Biochemist: How does a small helical protein grip a site that mixes hydrophobic side chains, charges and exposed backbone, without burying polar groups that have no partner? The target is SpoVG from Sporolituus thermophilus DSM 23256, and the binder has 76 residues.

Target: MMKITSVMFKKANRQQEKLPGVIAIANIEIENAIVIRDVLFGKYPDDSNKYFLRFPRRKSQIGFYLVAYCISKEIHEQVIAQVIEAWQRIDTNEFEQEGKTVVEIV

Starting binder: QKYFIREILRGTFAELLQEVWNGPSEKAKERALRRFERFARRIERYARNSKSSELYEIIKRMIKEMEEKLIEEFNQ

Structure prediction before any mutation:
């Protein structure tokens, strides 16, 4: 299982908050080795109650495309589950007051 | 140039594959399939206009495999 070692959650800016369901921006640290920054973390606003991640995108002449992503369904499910678990453990007061907080998963 | 267009195709495919895996409804997943079809026609046109037959054939093969994968995942 691929281990997320920490997640920094940041409040979304005004532009990011316009996306339906966005809860926070996540910087995801993987295996004490790689950080993927600026992942959108949210919950679909419909009855599904499902969480989602939107990995970083880059603009090109042909459109937008992901520049980081999970290559298998299993990994995608593992990553989103660990981010959800981390979100449930945040210091809510720190997040609200400082606009960011870090959860160490270890 | 031709390696750049492949990376764009892979990144867009990854995004739409995630929507098929994790979309909130069957309709959302169906929309992802249709978005890929529209994108695929656009990127084929870009590859054809590059006047590289090798790139065009590579792109067509990649799209065929990606469409097959998306349909397979949708039907799970």
């Amino acid at each position: 299982m691929m281990k997320i070692t920490s997640v920094m959650f940041k409040k979304a800016n005004r532009q990011q908050e316009k996306l339906p369901g966005v809860i926070a921006i996540a910087n995801i640290e993987i295996e004490n080795a790689i950080v993927i920054r600026d992942v959108l973390f949210g919950k679909y606003p419909d009855d599904s109650n499902k969480y989602f991640l939107r990995f970083p995108r880059r603009k090109s002449q042909i459109g937008f495309y992901l520049v980081a992503y999970c290559i298998s369904k299993e990994i995608h499910e593992q990553v989103i589950a660990q981010v959800i678990e981390a979100w449930q453990r945040i210091d809510t007061n720190e997040f609200e007051q400082e606009g960011k907080t870090v959860v160490e998963i270890v | 140039q031709k390696y750049f267009i492949r990376e764009i195709l892979r990144g867009t495919f990854a995004e739409l594959l995630q929507e098929v895996w994790n979309g909130p409804s069957e309709k959302a997943k169906e929309r992802a399939l249709r978005r890929f079809e529209r994108f695929a026609r656009r990127i084929e046109r870009y590859a054809r206009n590059s006047k590289s037959s090798e790139l065009y054939e590579i792109i067509k093969r990649m799209i065929k495999e990606m469409e097959e994968k998306l349909i397979e995942e949708f039907n799970q």

Structural biologist: Every structure and binding effect here is computed, and none is measured. The binder's first helix lies across the target's strands and loops, reaching a helix at target H76, while its second helix meets target I62. Each variant is compared with the parent sequence, the best design up to that point.

Biochemist: Take E7D, E15G and Q18E in the first helix. Better binder, worse, or equivalent?

Structural biologist: A worse binder, by prediction. E15 pairs with target R57 and rests against target L66; glycine gives up the salt bridge and most of that packing. E18 takes over the pairing, apparently without making up the loss, and D7 has no lasting contact. Glycine may also loosen the helix.

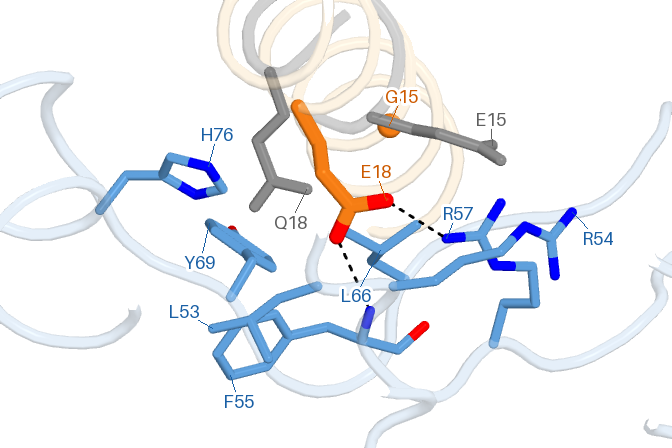
Q18E and E15G near target F55, R57 and L66, with old side chains gray, new ones orange and target residues blue. Only one of the repeated predictions is pictured each time, with dashes for its possible hydrogen bonds; a bond that most other predictions lack is treated as absent in the text.

Biochemist: Are G11H, Q18V and F39N likely to reinforce the interaction?

Structural biologist: No, they likely undermine it badly, and no reliable bound arrangement emerges. In the parent sequence, G11 hydrogen-bonds backbone to backbone with target L66, Q18 lies against target F55 and H76, and F39 grazes target I62. Histidine might obstruct that close backbone approach, but the cause is uncertain.

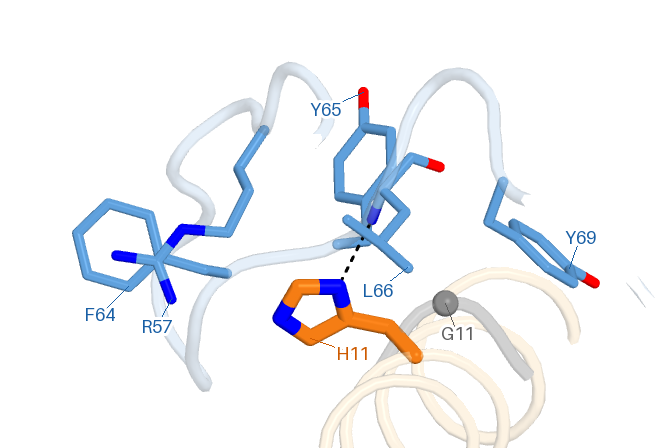
G11H beside target Y65, L66 and Y69.

Biochemist: Your call on R10W, Q18S and R42Y: keep, cut, or indifferent?

Structural biologist: Cut; predicted binding is far worse, with no trustworthy placement on the target. R10 only brushes target Y69, but R42 lies along target I62 and hydrogen-bonds to its backbone. Tyrosine may not reproduce that, and serine at 18 offers less reach and surface than glutamine.

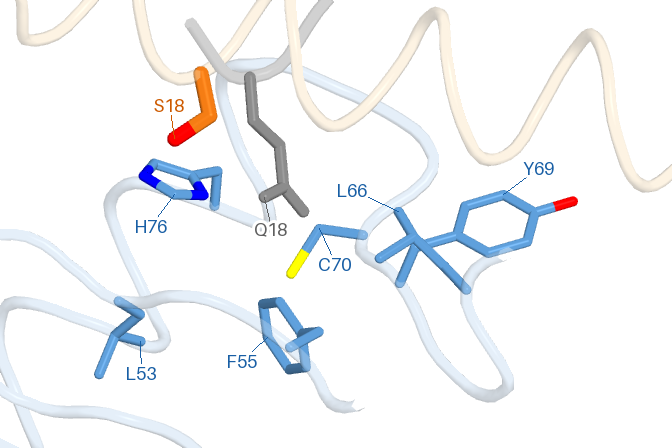
Q18S near target F55 and H76.

Biochemist: How would E7R, I8L and R10T change the interaction?

Structural biologist: They would weaken it, in the model. I8 nestles among target S60, I62 and Y65, whereas leucine, branching farther out, misses S60. Positions 7 and 10 are marginal contacts before and after. Binder N22 also loses its hydrogen bond to target Y51, so the cost may be spread out.

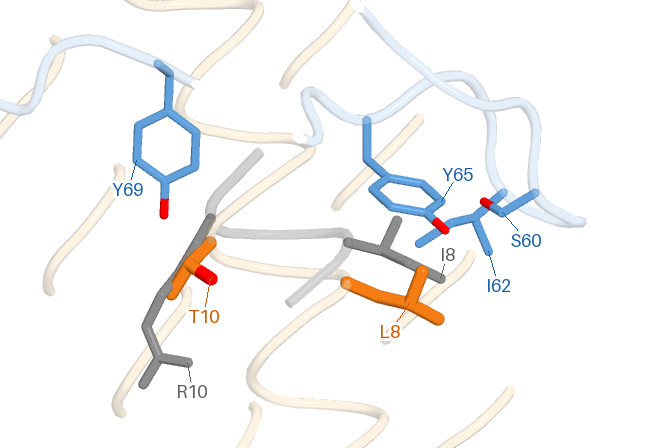
I8L and R10T with target S60, I62, Y65 and Y69.

Biochemist: Categorise I8V with A14K: affinity-enhancing, reducing, or neutral?

Structural biologist: Predicted to be strongly affinity-reducing, though the complex is too uncertain to read contacts from. Valine would supply less hydrophobic surface to target I62 and Y65, and lysine puts a long, charged chain where A14's methyl meets target Y69. Either could be responsible.

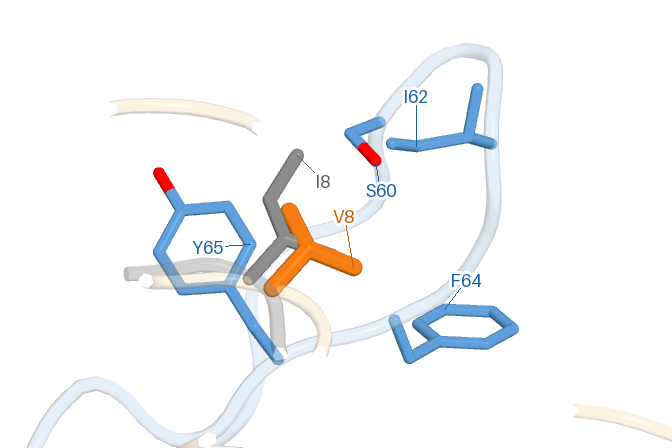
I8V near target S60, I62 and Y65.

Biochemist: Do F4W, G11S and E15D reduce the binder's hold?

Structural biologist: Yes, the predicted hold is much reduced. W4 and S11 gain contact with target Y65, and S11 still hydrogen-bonds to target L66. However, D15 keeps the salt bridge to target R57 while leaving L66, and binder T12 loses its bond to target F64's backbone. Even serine at 11 may nudge the helix out of position.

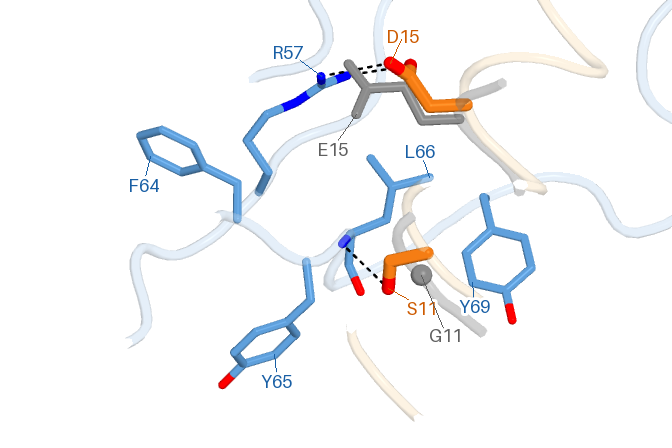
G11S and E15D beside target R57, Y65 and L66.

Biochemist: Evaluate T12S with G23R: better, worse, or equivalent?

Structural biologist: A better binder, as computed, and this becomes the parent sequence. Serine preserves threonine's hydroxyl and its bond to target F64's backbone. In the loop after the first helix, G23's backbone bond to target K50 gives way to an arginine lying along target Y44 and K50 and pairing with target D46. That combination of packing and charge plausibly helps, though neither change is isolated. Binder Q18 also shifts to hydrogen-bond with target F55's backbone, and binder E19 pairs with target R54.

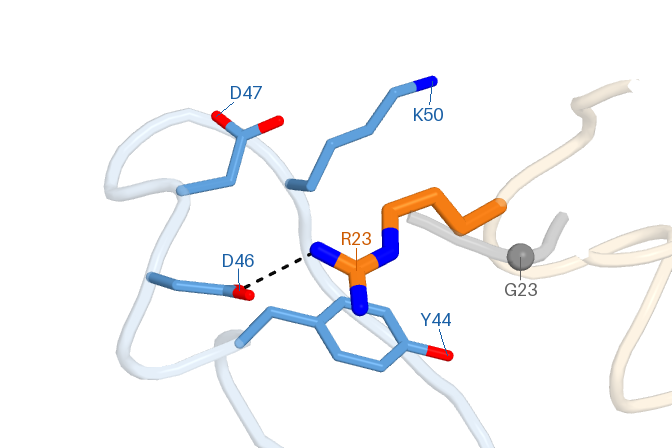
G23R among target Y44, D46 and K50.

Biochemist: Is the interaction likely to be reinforced by S12D and E15D?

Structural biologist: No, likely undermined. D15 retains its contacts with target R57 and L66, but D12 loses the hydrogen bond to target F64. If the partner there is a backbone carbonyl, that makes sense: a hydroxyl can donate to it and a carboxylate cannot.

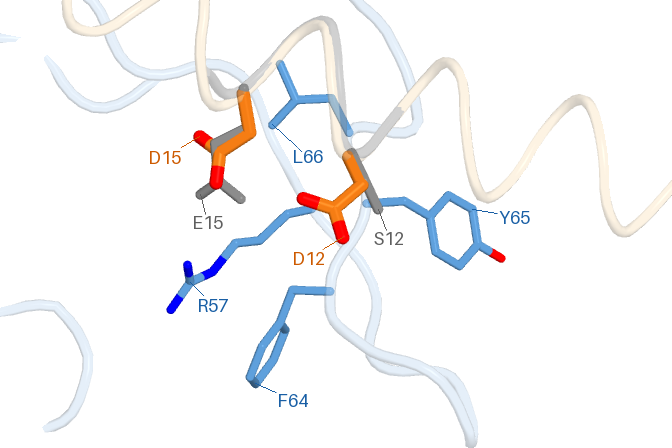
S12D and E15D near target R57, F64 and L66.

Biochemist: Keep, cut, or indifferent on I8W, E15A and W21F?

Structural biologist: Cut; modelled binding worsens. W8 misses target S60, and A15 still touches target L66 but cannot pair with target R57. At the helix's far end, W21 spreads over target I71, S72, K73 and H76, while the smaller phenylalanine ring loses I71. Each change gives something up, so the blame is unresolved.

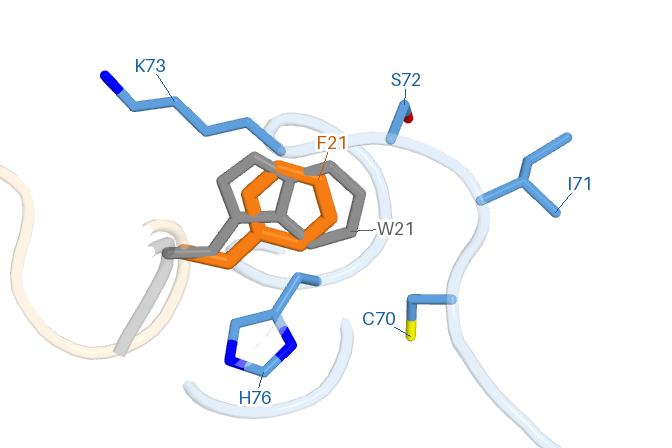
W21F against target I71, S72, K73 and H76.

Biochemist: What would E7V and R23I do to the interaction?

Structural biologist: They are expected to weaken it. V7 settles against target Y65 more fully than glutamate does. I23 keeps target Y44 but loses target K50 and the salt bridge to target D46, which suggests that hydrophobic contact alone is a poor substitute for arginine there.

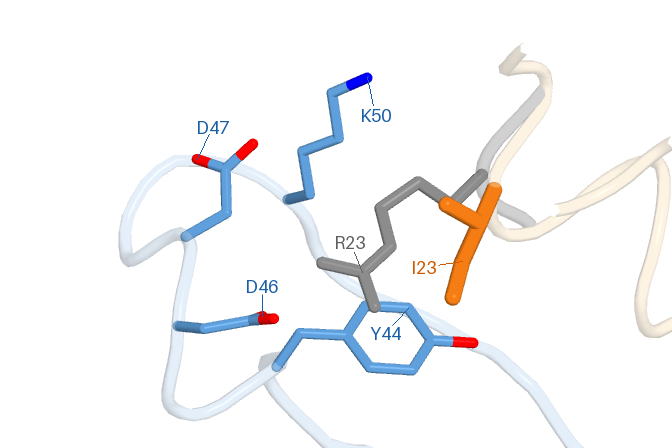
R23I near target Y44, D46 and K50.

Biochemist: Are G11Y and R42W affinity-enhancing, reducing, or neutral?

Structural biologist: Sharply affinity-reducing, by prediction. Y11 reaches target Y65 and Y69, but the backbone bond to target L66 disappears, as does binder S12's bond to target F64. W42 loses its purchase on target I62, and so does binder I43. The added bulk seems to pry the surfaces apart.

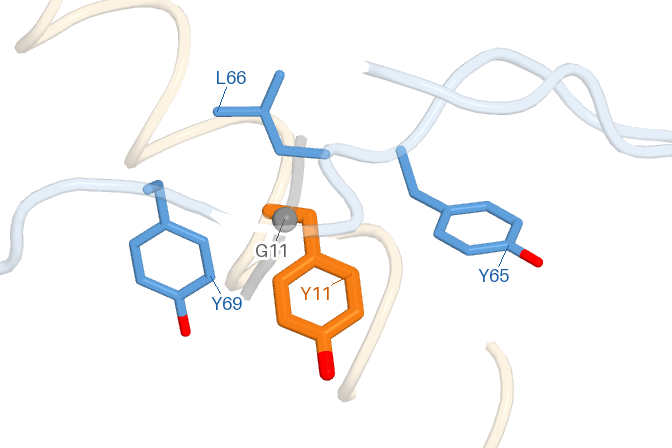
G11Y beside target Y65, L66 and Y69.

Biochemist: Does the hold suffer with I8M and R61Q?

Structural biologist: No, the computed hold is about the same, and the parent sequence stays. M8 keeps target I62 and Y65 but not S60, while binder I5 gains contact with target I62, perhaps compensating. Binder position 61, in the third helix, makes no persistent contact either way.

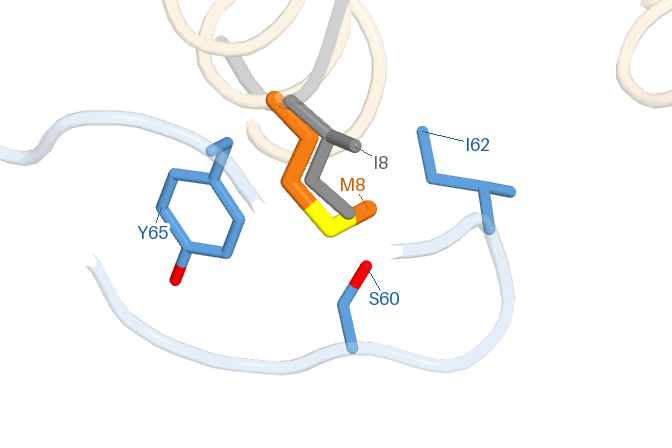
I8M with target S60, I62 and Y65.

Biochemist: Better, worse, or equivalent with R10F and K69I?

Structural biologist: A worse binder, in the prediction. F10 skims target Y69 just as arginine does, and binder position 69, in the third helix, loses only a faint contact with target I71. The contacts don't explain the decline.

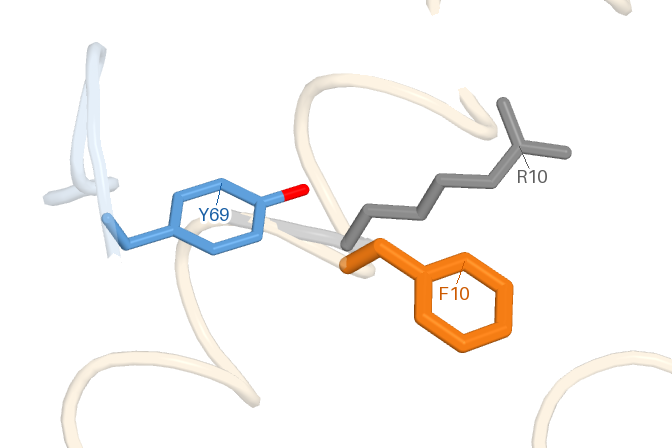
R10F near target Y69.

Biochemist: Are I8M, E15G and Q18E likely to reinforce binding?

Structural biologist: No, they likely undermine it. M8 misses target S60, and G15 again surrenders the salt bridge to target R57 and most contact with target L66. E18 picks up R57, but binder E19 loses target R54. Moving the acid along the helix seems not to replace E15.

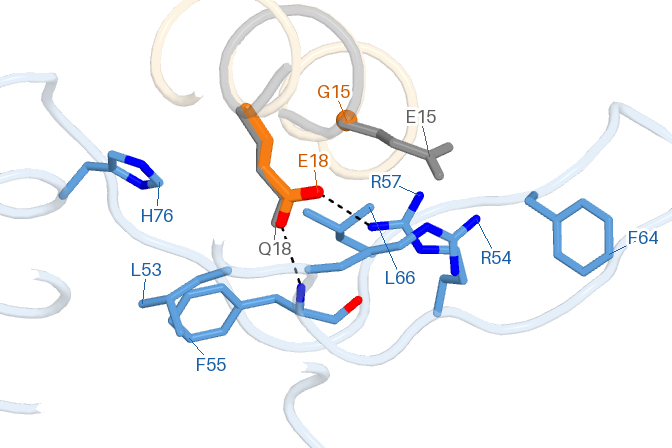
Q18E and E15G near target R54, R57 and L66.

Biochemist: What is your call on A14M, E19V and R42W?

Structural biologist: Cut; predicted binding falls steeply. M14 extends from target Y69 to I71, but V19 cannot pair with target R54, and W42 touches target I62 without arginine's hydrogen bond. Binder S12 also loses target F64. Extra hydrophobic surface apparently fails to repay those polar losses.

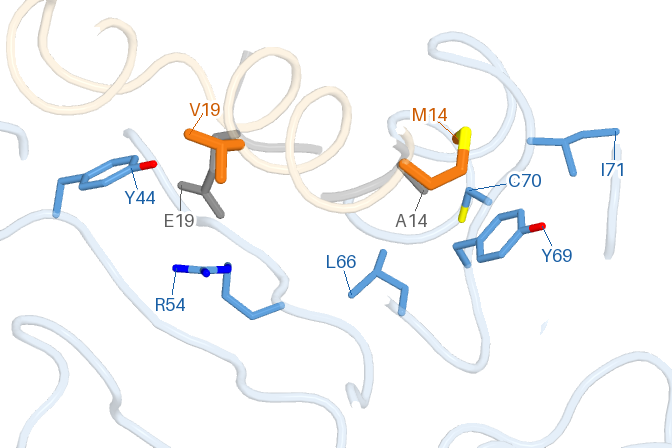
A14M and E19V near target R54, Y69 and I71.

Biochemist: How would A14P and Y46N affect the interaction?

Structural biologist: They would weaken it greatly, as modelled. P14 still meets target Y69, but proline lacks the amide hydrogen a helix needs and may distort it. In the second helix, N46 gives up the tyrosine ring's contact with target I62.

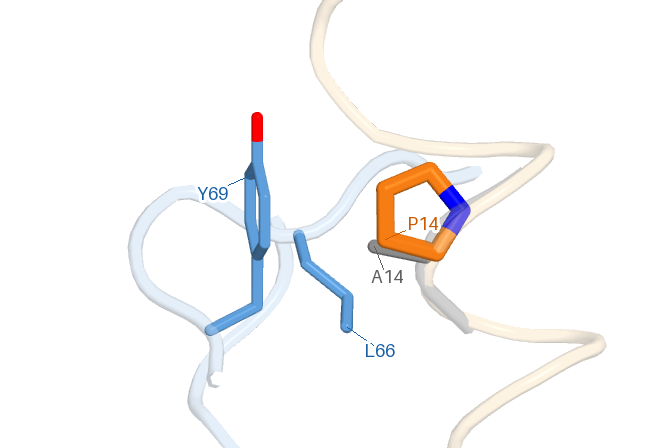
A14P beside target L66 and Y69.

Biochemist: How do you categorise I8M, L33R and I43Y?

Structural biologist: Affinity-enhancing, by prediction, and this becomes the parent sequence. M8 here covers target S60, I62 and Y65, and Y43 takes isoleucine's place against I62. Binder I5 gains target I62, and binder Y46 gains target Q61. Position 33 stays off the interface. Since I8M earlier appears in a neutral variant, the gain may involve the other changes, perhaps through a snugger enclosure of target I62.

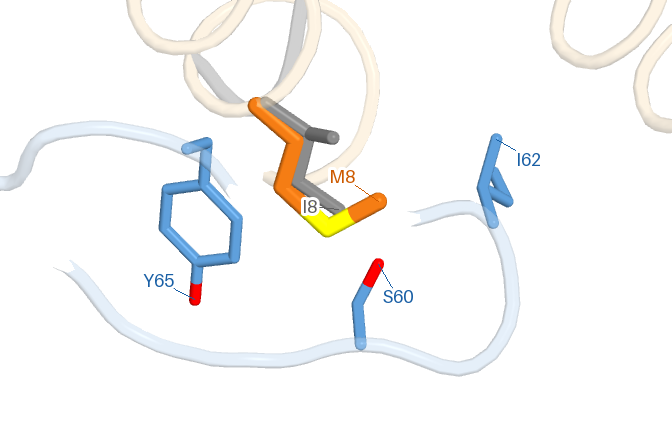
I8M among target S60, I62 and Y65.

Biochemist: Do E15L and N22M loosen the hold?

Structural biologist: Yes, the expected hold is far weaker. L15 lies against target F64 and L66 but forfeits the salt bridge to target R57. N22's amide hydrogen-bonds to target H76 and the backbone of target L53; methionine touches both and bonds to neither, possibly leaving polar groups covered and unsatisfied.

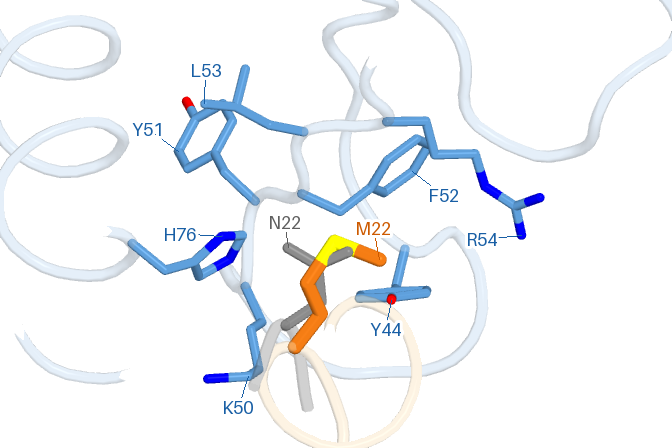
N22M near target F52, L53 and H76.

Biochemist: Which design is best overall?

Structural biologist: The one carrying I8M, T12S, G23R, L33R and I43Y. Its modelled interface is confident, and it is predicted to bind far better than the start.

Final binder: QKYFIREMLRGSFAELLQEVWNRPSEKAKERARRRFERFARRYERYARNSKSSELYEIIKRMIKEMEEKLIEEFNQ

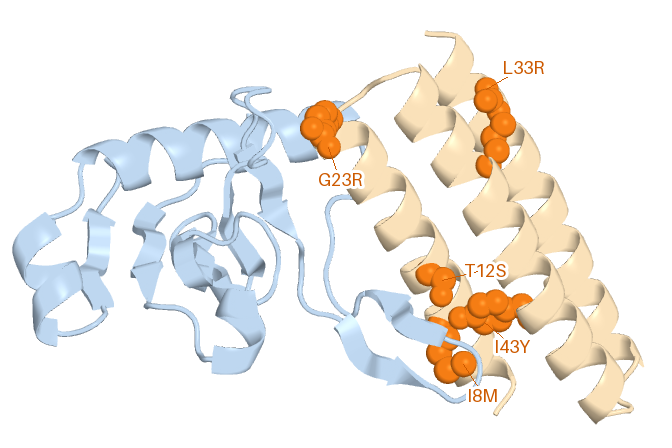
The final complex, with the target pale blue, the binder pale orange and side chains that differ from the start as orange spheres.

Biochemist: So what does this target want from a binder?

Structural biologist: The predictions favor a first helix that sits close to the target's backbone, with glycine at 11 by target L66, a hydroxyl at 12 for target F64 and alanine at 14 against target Y69. Binder Q18, N22 and R42 add hydrogen bonds to the backbone of target F55, L53 and I62. Glutamates at 15 and 19 answer target R57 and R54, and arginine at 23 answers target D46. Hydrophobic and aromatic side chains suit binder positions 5, 8, 43 and 46 around target I62, with tryptophan at 21 beside target K73 and H76.

Because the changes come in groups, the individual roles remain inferences. Still, the predictions argue against enlarging 11 or 14, putting proline or extra glycine in the first helix, and trading a paired charge or hydrogen bond for hydrophobic bulk.